The target is a ribosomal-protein-alanine acetyltransferase from Parvularcula, or possibly one domain of it. Its binding site spans a helix, nearby strands and loops, with exposed aromatic side chains among charged ones.

Target sequence: MPHSLRTERLVLRRSVLRDADDLTVVFGDRDVAVSTKTWGHPLTREETLFRLRQWRTSDPRETFGLVMVQNGRVIGSIGLSQRLGRRWSIGYSVRKDLWGQGLTTEAVRALCAHAFRALPVNAIEADIFTDNVASQRVALKVGFRPLGDIGPGWSMTRRDNFPRLGFRLTRQDLKP

The starting binder is a helical, 74-residue miniprotein: MTREEIVKLFMRLYDRKEEMTKRSGGLFDYESFHDVMSFLGQHRKEFEAMGLKIDPDGDLDEQLAKMVAVLRKQ

The two are predicted to dock like this:
Amino acid sequence: MPHSLRTERLVLRRSVLRDADDLTVVFGDRDVAVSTKTWGHPLTREETLFRLRQWRTSDPRETFGLVMVQNGRVIGSIGLSQRLGRRWSIGYSVRKDLWGQGLTTEAVRALCAHAFRALPVNAIEADIFTDNVASQRVALKVGFRPLGDIGPGWSMTRRDNFPRLGFRLTRQDLKP
Amino acid sequence: MTREEIVKLFMRLYDRKEEMTKRSGGLFDYESFHDVMSFLGQHRKEFEAMGLKIDPDGDLDEQLAKMVAVLRKQ
Repeated sequence: MPHSLRTERLVLRRSVLRDADDLTVVFGDRDVAVSTKTWGHPLTREETLFRLRQWRTSDPRETFGLVMVQNGRVIGSIGLSQRLGRRWSIGYSVRKDLWGQGLTTEAVRALCAHAFRALPVNAIEADIFTDNVASQRVALKVGFRPLGDIGPGWSMTRRDNFPRLGFRLTRQDLKP
Repeated sequence: MTREEIVKLFMRLYDRKEEMTKRSGGLFDYESFHDVMSFLGQHRKEFEAMGLKIDPDGDLDEQLAKMVAVLRKQ
């Protein structure tokens, strides 16, 4: 597993506990939290630390999460995990005030390219809430193909199920 | 899906959540928890017909454990 990946504007690296303050800013924004499956709202620094401790104990052959660093600041996170079986899934979030700059697309493209080159990955999937248009656009720009409605999924911020769209990327689908 | 199939799949997802927690040394596993809660919501009517309902404002993990205990006794 790579220690870090570099892109044009970002370093993608393993998280450390010192990242808790920056990540609390990222995921503490309600618009960011509600777009995720597993982050609730409101968010405390203590809850962020708990997440970081869990990320650090994960088996990197099955799950790894990276932070997105720009100009020395952690501005988001991106991670891959494989389900029992063989399908890898991707999740990604960027601090709200940095949306619309192509940073997420840049990170997702780089991580997916790395995964296809260096890991036993045939395809990567993303489950994206139907109202999370920004994440859907990122997936399409990278080359993910829509699978349509995949049934509702749990939203920790909403504390209820919410409709989801599925997306799938193969090595040939990846756009430069 | 029959009632029995729904219960069987729910129990499998819950058991996986407990296994992932054990593998991490006792840390809560958000991804497998998400799968359990997603399945409950997808089959909400069926679980409610069995008298099993989640209060979304309450302790979700505690309520899941109680649901599992009820289902295992049947």

Every structure and outcome here is a computed prediction, untested in the lab. Each design modifies the running best, initially the starting binder. Substitutions always refer to the binder.

## Positions 42 and 58

Q: Gln42, in helix 2, hydrogen-bonds to the backbone of target Pro152, and the backbone of loop residue Gly58 bonds to target Arg159. Which way does binding change with Gln42Met + Gly58Phe?

A: Predicted binding deteriorates sharply. Methionine still rests on the proline but cannot donate a hydrogen bond, and Phe58 only grazes the arginine. The loop may need glycine's flexibility.

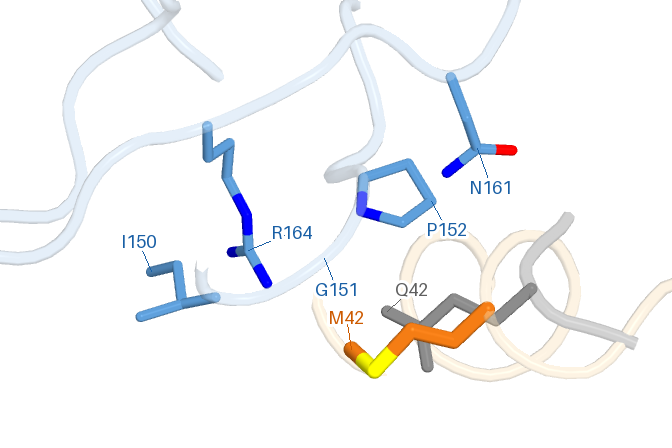
Gln42Met near target Pro152 and Asn161, with the old side chain gray, the new one orange and target residues blue. Only one of the repeated predictions is pictured each time, with dashes for its possible hydrogen bonds; a bond that most other predictions lack is treated as absent in the text.

## Positions 30 and 33

Q: In helix 2, Tyr30 sits against target Thr38, Phe50, Arg51 and Gln54, and Phe33 against target Met156. How does Tyr30Phe + Phe33Asn compare with the running best?

A: It probably underperforms by a wide margin. The binder shifts, Phe30 loses target Gln54, and Asn33 finds no stable partner. A small polar residue seems a poor match for methionine.

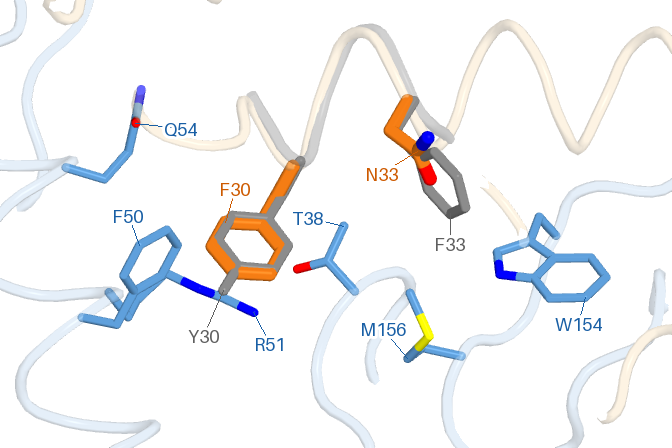
Tyr30Phe + Phe33Asn with target Phe50, Gln54 and Met156.

## Positions 29, 37, 41 and 44

Q: Loop residue Asp29 skims target Gln54. In helix 2, Met37 lies on target Trp154, Gly41 brushes target Asn161, and Arg44 pairs with target Asp160. Does Asp29Glu + Met37Arg + Gly41Ser + Arg44Ile make a weaker binder?

A: Yes, much weaker in the prediction. No reliable pose emerges, so contacts cannot explain the result. Replacing a hydrophobic contact and a salt bridge together could be costly.

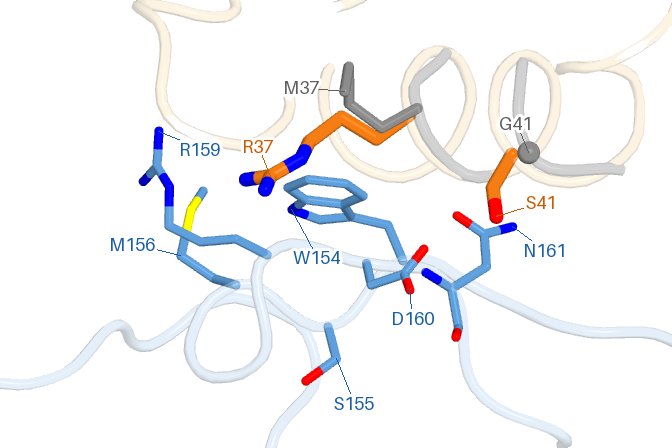
Met37Arg + Gly41Ser laid onto the earlier pose, near target Trp154 and Asn161.

## Positions 20 and 24

Q: In helix 1, Met20 has no lasting target contact and Ser24 just reaches target Thr57. Does Met20Arg + Ser24Gln enhance affinity?

A: Yes, predicted affinity is enhanced, making this the running best. Arg20 forms a salt bridge with target Glu62 and a hydrogen bond with target Thr63. Gln24 bonds to target Gln54, and binder Leu13 and Arg16 also engage. Longer polar side chains apparently bring helix 1 into the interface.

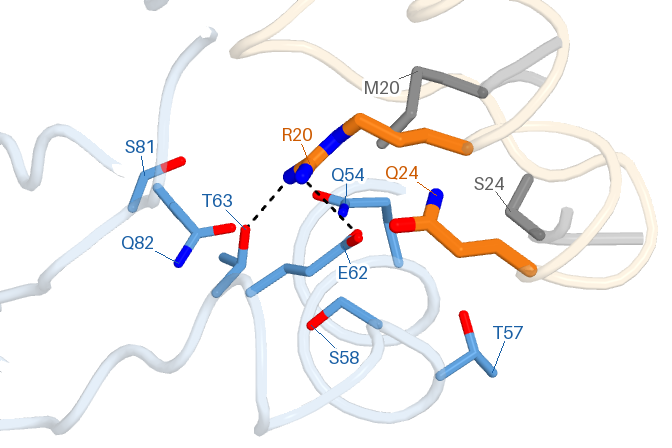
Met20Arg + Ser24Gln with target Gln54, Glu62 and Thr63.

## Positions 16, 28, 30 and 56

Q: Helix 1's Arg16 bonds to the backbone of target Gln82. Loop residue Phe28 and Tyr30 touch target Phe50, and Pro56, in the next loop, bonds through its backbone to target Arg159. Where does Arg16Phe + Phe28Leu + Tyr30Phe + Pro56Val move binding?

A: Downward, the model predicts. The binder docks differently: Phe16 and Leu28 lack partners, Phe30 moves to target Glu62 and Thr63, and Val56 to target Phe50. Losing arginine's hydrogen bond may help unseat it.

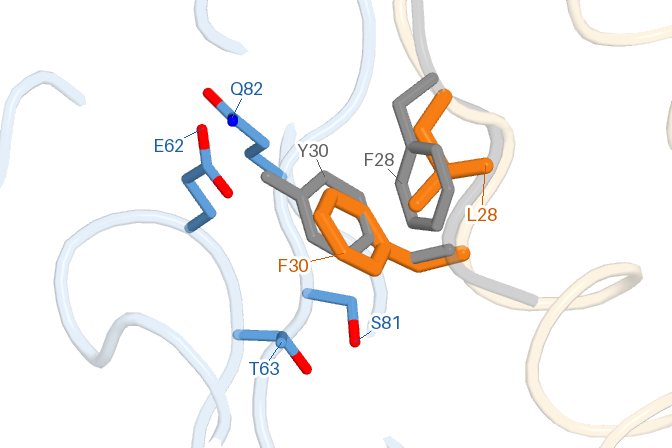
Phe28Leu + Tyr30Phe near target Glu62 and Thr63, with the old binder laid onto the new pose.

## Positions 20, 24, 30 and 33

Q: Arg20 pairs with target Glu62, Gln24 bonds to target Gln54, and Tyr30 and Phe33 cover target Phe50 and Met156, respectively. How does binding respond to Arg20Thr + Gln24His + Tyr30Asp + Phe33Met?

A: Modelled binding deteriorates badly. Thr20 and Met33 make no lasting contact, while His24 and Asp30 make only glancing ones. New salt bridges from binder Glu31 apparently cannot offset the lost polar bonds and aromatic packing.

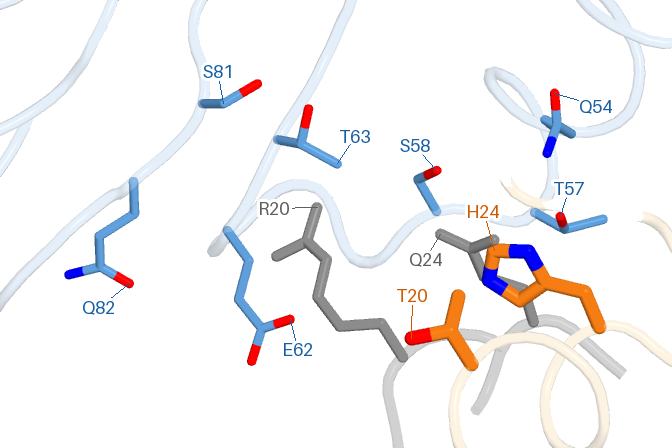
Arg20Thr + Gln24His with target Gln54, Glu62 and Thr63.

## Positions 28 and 35

Q: Phe28 leans on target Phe50, and helix 2's Asp35 forms a salt bridge with target Arg83. How does Phe28Ser + Asp35Glu measure up?

A: It probably falls short of the running best. Serine leaves the phenylalanine, likely being too small and polar to cover it. Glu35 keeps the charge but loses the bridge.

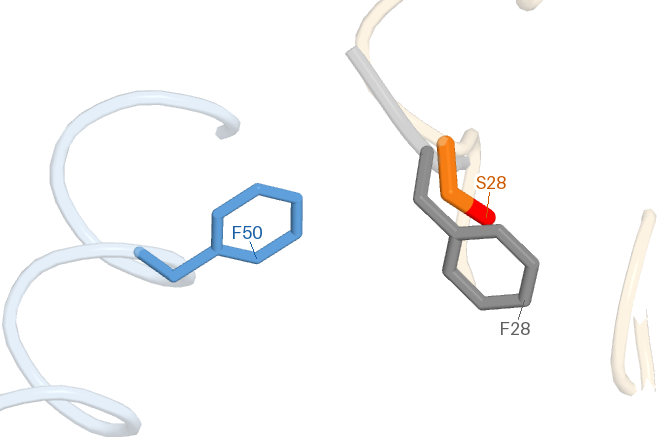
Phe28Ser beside target Phe50.

## Positions 27, 29, 31 and 37

Q: In the loop, Leu27 nestles among target Phe50, Arg53, Gln54 and Thr57, and Asp29 bonds to that glutamine. Helix 2's Glu31 touches target Ser81, and Met37 target Trp154. Does Leu27Glu + Asp29Glu + Glu31His + Met37Ile weaken binding?

A: Yes, predicted binding is far weaker. His31 and Ile37 keep their partners, but both new glutamates hardly touch the target. Putting a charge in leucine's snug position is a plausible cause.

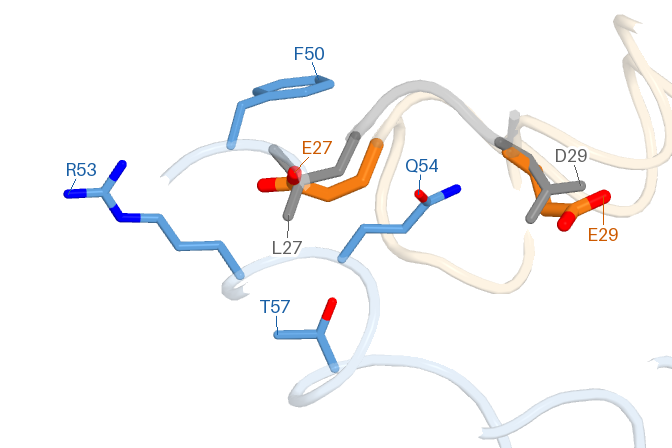
Leu27Glu + Asp29Glu with target Phe50, Arg53, Gln54 and Thr57.

## Positions 28, 31, 33 and 35

Q: Phe28, Glu31, Phe33 and Asp35 meet target Phe50, Ser81, Met156 and Arg83, respectively. Does Phe28Trp + Glu31Tyr + Phe33Leu + Asp35Ser raise affinity?

A: No, computed affinity is diminished. Trp28 retains its partner and Tyr31 moves to target Thr38, but Leu33 and Ser35 lose contact. Like asparagine and methionine, leucine fails to hold target Met156, suggesting that phenylalanine's broad ring matters.

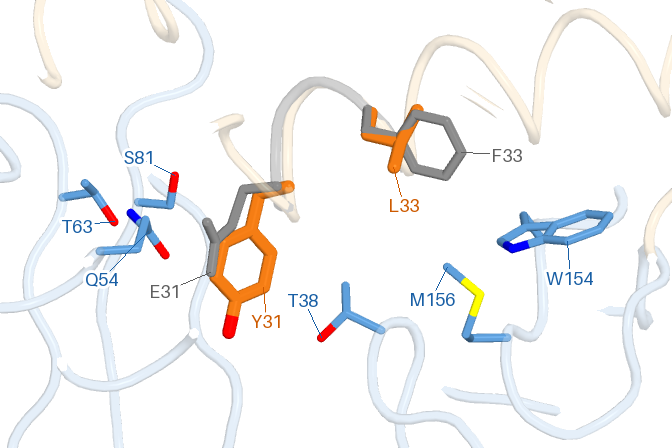
Glu31Tyr + Phe33Leu with target Thr38, Ser81 and Met156.

## Positions 20 and 60

Q: Arg20 links target Glu62 and Thr63, while helix 3's Leu60 rests on target Trp154. In what direction, if any, does Arg20Lys + Leu60Met move binding?

A: The prediction is downward. Met60 still meets the tryptophan, but Lys20 scarcely reaches the glutamate. Positive charge alone seems insufficient here, perhaps because arginine's forked tip can serve several partners.

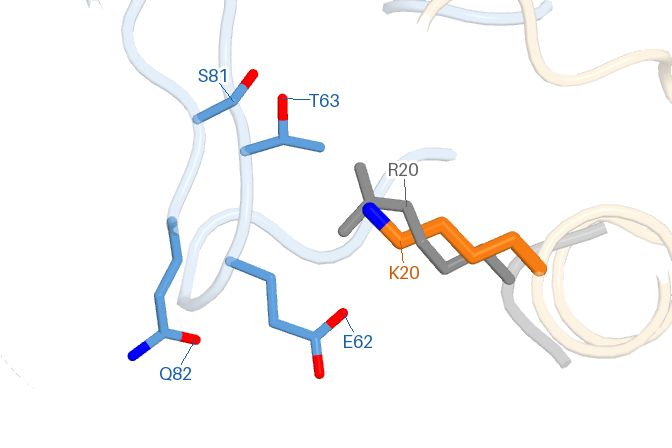
Arg20Lys with target Glu62 and Thr63.

## Positions 34 and 38

Q: In helix 2, His34 and Ser38 both hydrogen-bond to the backbone of target Trp154, and His34 also touches target Lys37 and Thr38. What happens to binding with His34Asn + Ser38Thr?

A: Predicted binding improves, and both substitutions join the running best. Asn34 bonds to the backbones of both target Lys37 and Trp154, so its compact amide may fit better between those loops. Binder Thr38 keeps serine's bond and adds a backbone bond to target Asn161.

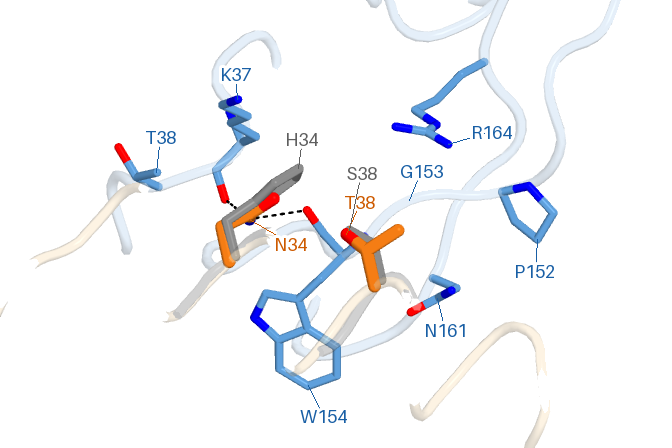
His34Asn + Ser38Thr with target Lys37, Trp154 and Asn161.

## Positions 13 and 20

Q: Helix 1's Leu13 touches target Leu84, and Arg20 pairs with target Glu62. How does Leu13Pro + Arg20Glu fare against the running best?

A: It probably does far worse. Neither new residue holds the target, and binder Arg16 loses contacts too. Proline tends to disrupt helices, and Glu20 would repel the target's glutamate.

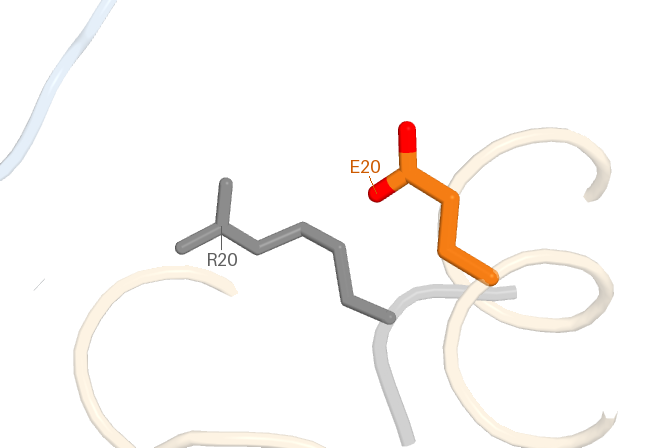
Arg20Glu with the old binder laid onto the new pose and no target residue close enough to draw.

## Positions 16, 28, 34 and 60

Q: Arg16 bonds to target Gln82, Phe28 touches target Phe50, Asn34 bridges two target loops, and Leu60 contacts target Trp154 and Met156. Is Arg16Lys + Phe28Leu + Asn34His + Leu60Met a weaker binder?

A: Yes, it is predicted to be weaker. Lys16 disengages, Leu28 makes only light contact, His34 lacks the bond to target Lys37, and Met60 misses target Met156. These losses may add up.

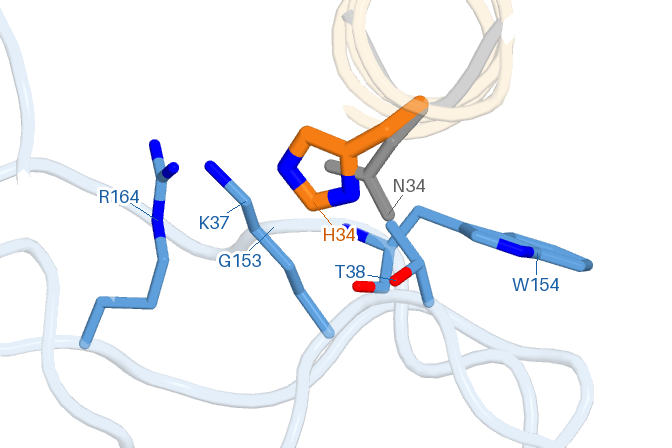
Asn34His with target Lys37, Thr38 and Trp154.

## Positions 12 and 30

Q: Helix 1's Arg12 touches target Leu84, and Tyr30 fits among target Thr38, Phe50, Arg51 and Gln54. Does Arg12Glu + Tyr30Phe show enhanced affinity?

A: No, predicted affinity is comparable, and the running best stands. Glu12 loses contact, while Phe30 keeps tyrosine's neighbors. Both the Arg12 contact and tyrosine's hydroxyl appear dispensable.

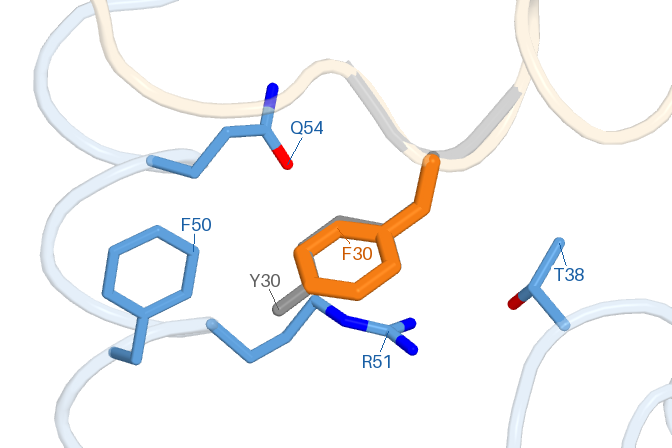
Tyr30Phe with target Thr38, Phe50, Arg51 and Gln54.

## Positions 30 and 34

Q: Tyr30 sits by target Phe50 and Gln54, and Asn34 bonds to the backbones of target Lys37 and Trp154. Which way does Tyr30Phe + Asn34Asp push binding?

A: Steeply downward in the model. Phe30 loses target Gln54, and Asp34 loses both backbone bonds. Since the previous design tolerates Phe30, aspartate is the likelier cause: unlike asparagine or histidine, its side chain cannot donate a hydrogen bond to a backbone carbonyl.

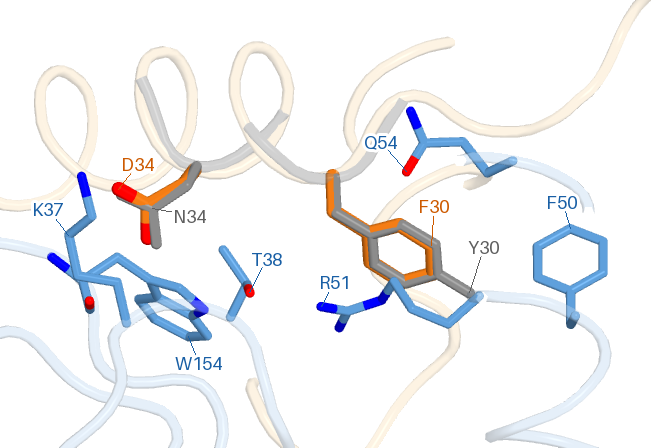
Tyr30Phe + Asn34Asp with target Lys37, Phe50 and Trp154.

## Positions 28, 30, 32 and 56

Q: Phe28 and Tyr30 touch target Phe50, helix 2's Ser32 has no regular partner, and Pro56 contacts target Arg159. How does binding change with Phe28Leu + Tyr30Phe + Ser32Thr + Pro56Val?

A: Binding is expected to improve, and this becomes the running best. Leu28 and Phe30 preserve the packing, Thr32 stays free, and Val56 adds contact with target Trp154. That extra hydrophobic contact may help, though no substitution is isolated. Three of these changes fared poorly alongside Arg16Phe on an earlier background, so context evidently matters.

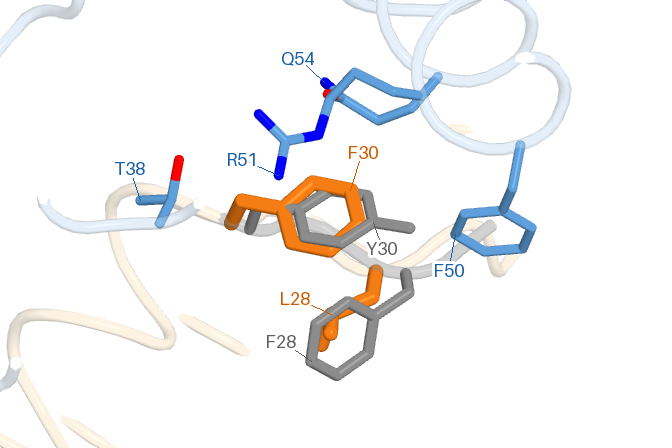
Phe28Leu + Tyr30Phe with target Phe50, Arg51 and Gln54.

## Positions 27 and 31

Q: Leu27 lies along the target helix around Phe50, and Glu31 now forms a salt bridge with target Lys37. How does Leu27Met + Glu31Lys compare?

A: It probably underperforms the running best. Met27 keeps leucine's neighbors, but Lys31 loses the bridge, and binder Arg16 loses its backbone bonds. Placing lysine near lysine is a likely penalty.

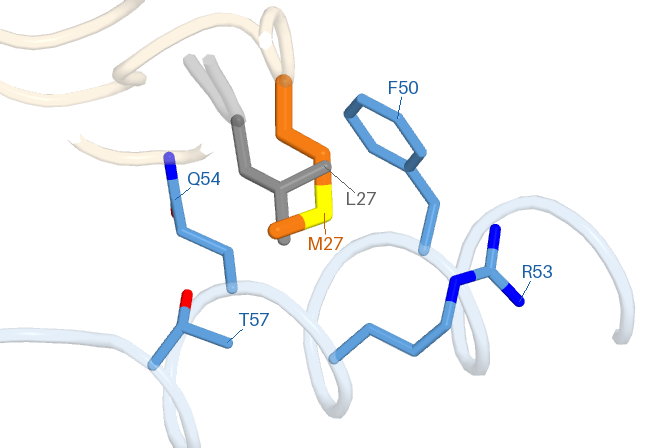
Leu27Met with target Phe50, Arg53, Gln54 and Thr57.

## Positions 23 and 57

Q: Helix 1's Arg23 forms a salt bridge with target Glu62, and loop residue Asp57 forms one with target Arg159. Does Arg23Lys + Asp57Glu weaken the binder?

A: Not in the prediction: it is about equivalent, and the running best stays. Lys23 keeps its bridge, while Glu57 only brushes the arginine, suggesting that this second pairing contributes little.

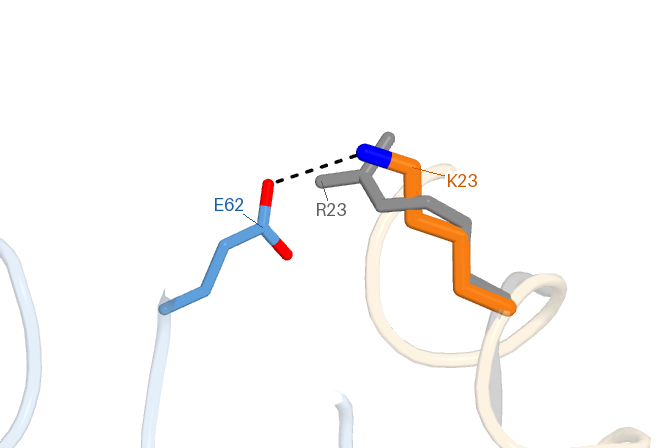
Arg23Lys beside target Glu62.

## What this target wants

The best design overall carries Met20Arg + Ser24Gln + Phe28Leu + Tyr30Phe + Ser32Thr + His34Asn + Ser38Thr + Pro56Val. It is predicted to bind far better than the starting binder, with a confidently modelled interface.

Final sequence: MTREEIVKLFMRLYDRKEERTKRQGGLLDFETFNDVMTFLGQHRKEFEAMGLKIDVDGDLDEQLAKMVAVLRKQ

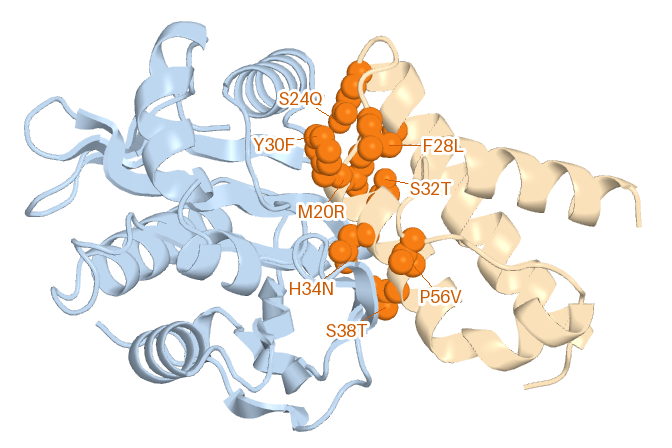
The final complex, with the target pale blue, the binder pale orange and side chains that differ from the start as orange spheres.

Because substitutions come in groups, preferences at single positions are inferences. Along binder helix 1, the predictions favor arginine at 16 for the backbone of target Gln82 and Arg83, arginine at 20 and either arginine or lysine at 23 for target Glu62, and glutamine at 24 for target Gln54.

They also favor hydrophobic cover. Binder Leu27, Leu28 and an aromatic ring at 30 surround target Phe50, while binder Phe33, Met37, Val56 and Leu60 cover target Trp154 and Met156. Among these contacts, binder Asn34, Thr38 and Gln42 supply hydrogen bonds to the target's loop backbones, and binder Glu31 complements target Lys37.

The predictions argue against acidic residues at binder positions 20, 27, 30 and 34, lysine at 16, 20 or 31, proline in helix 1, and giving up the ring at 33.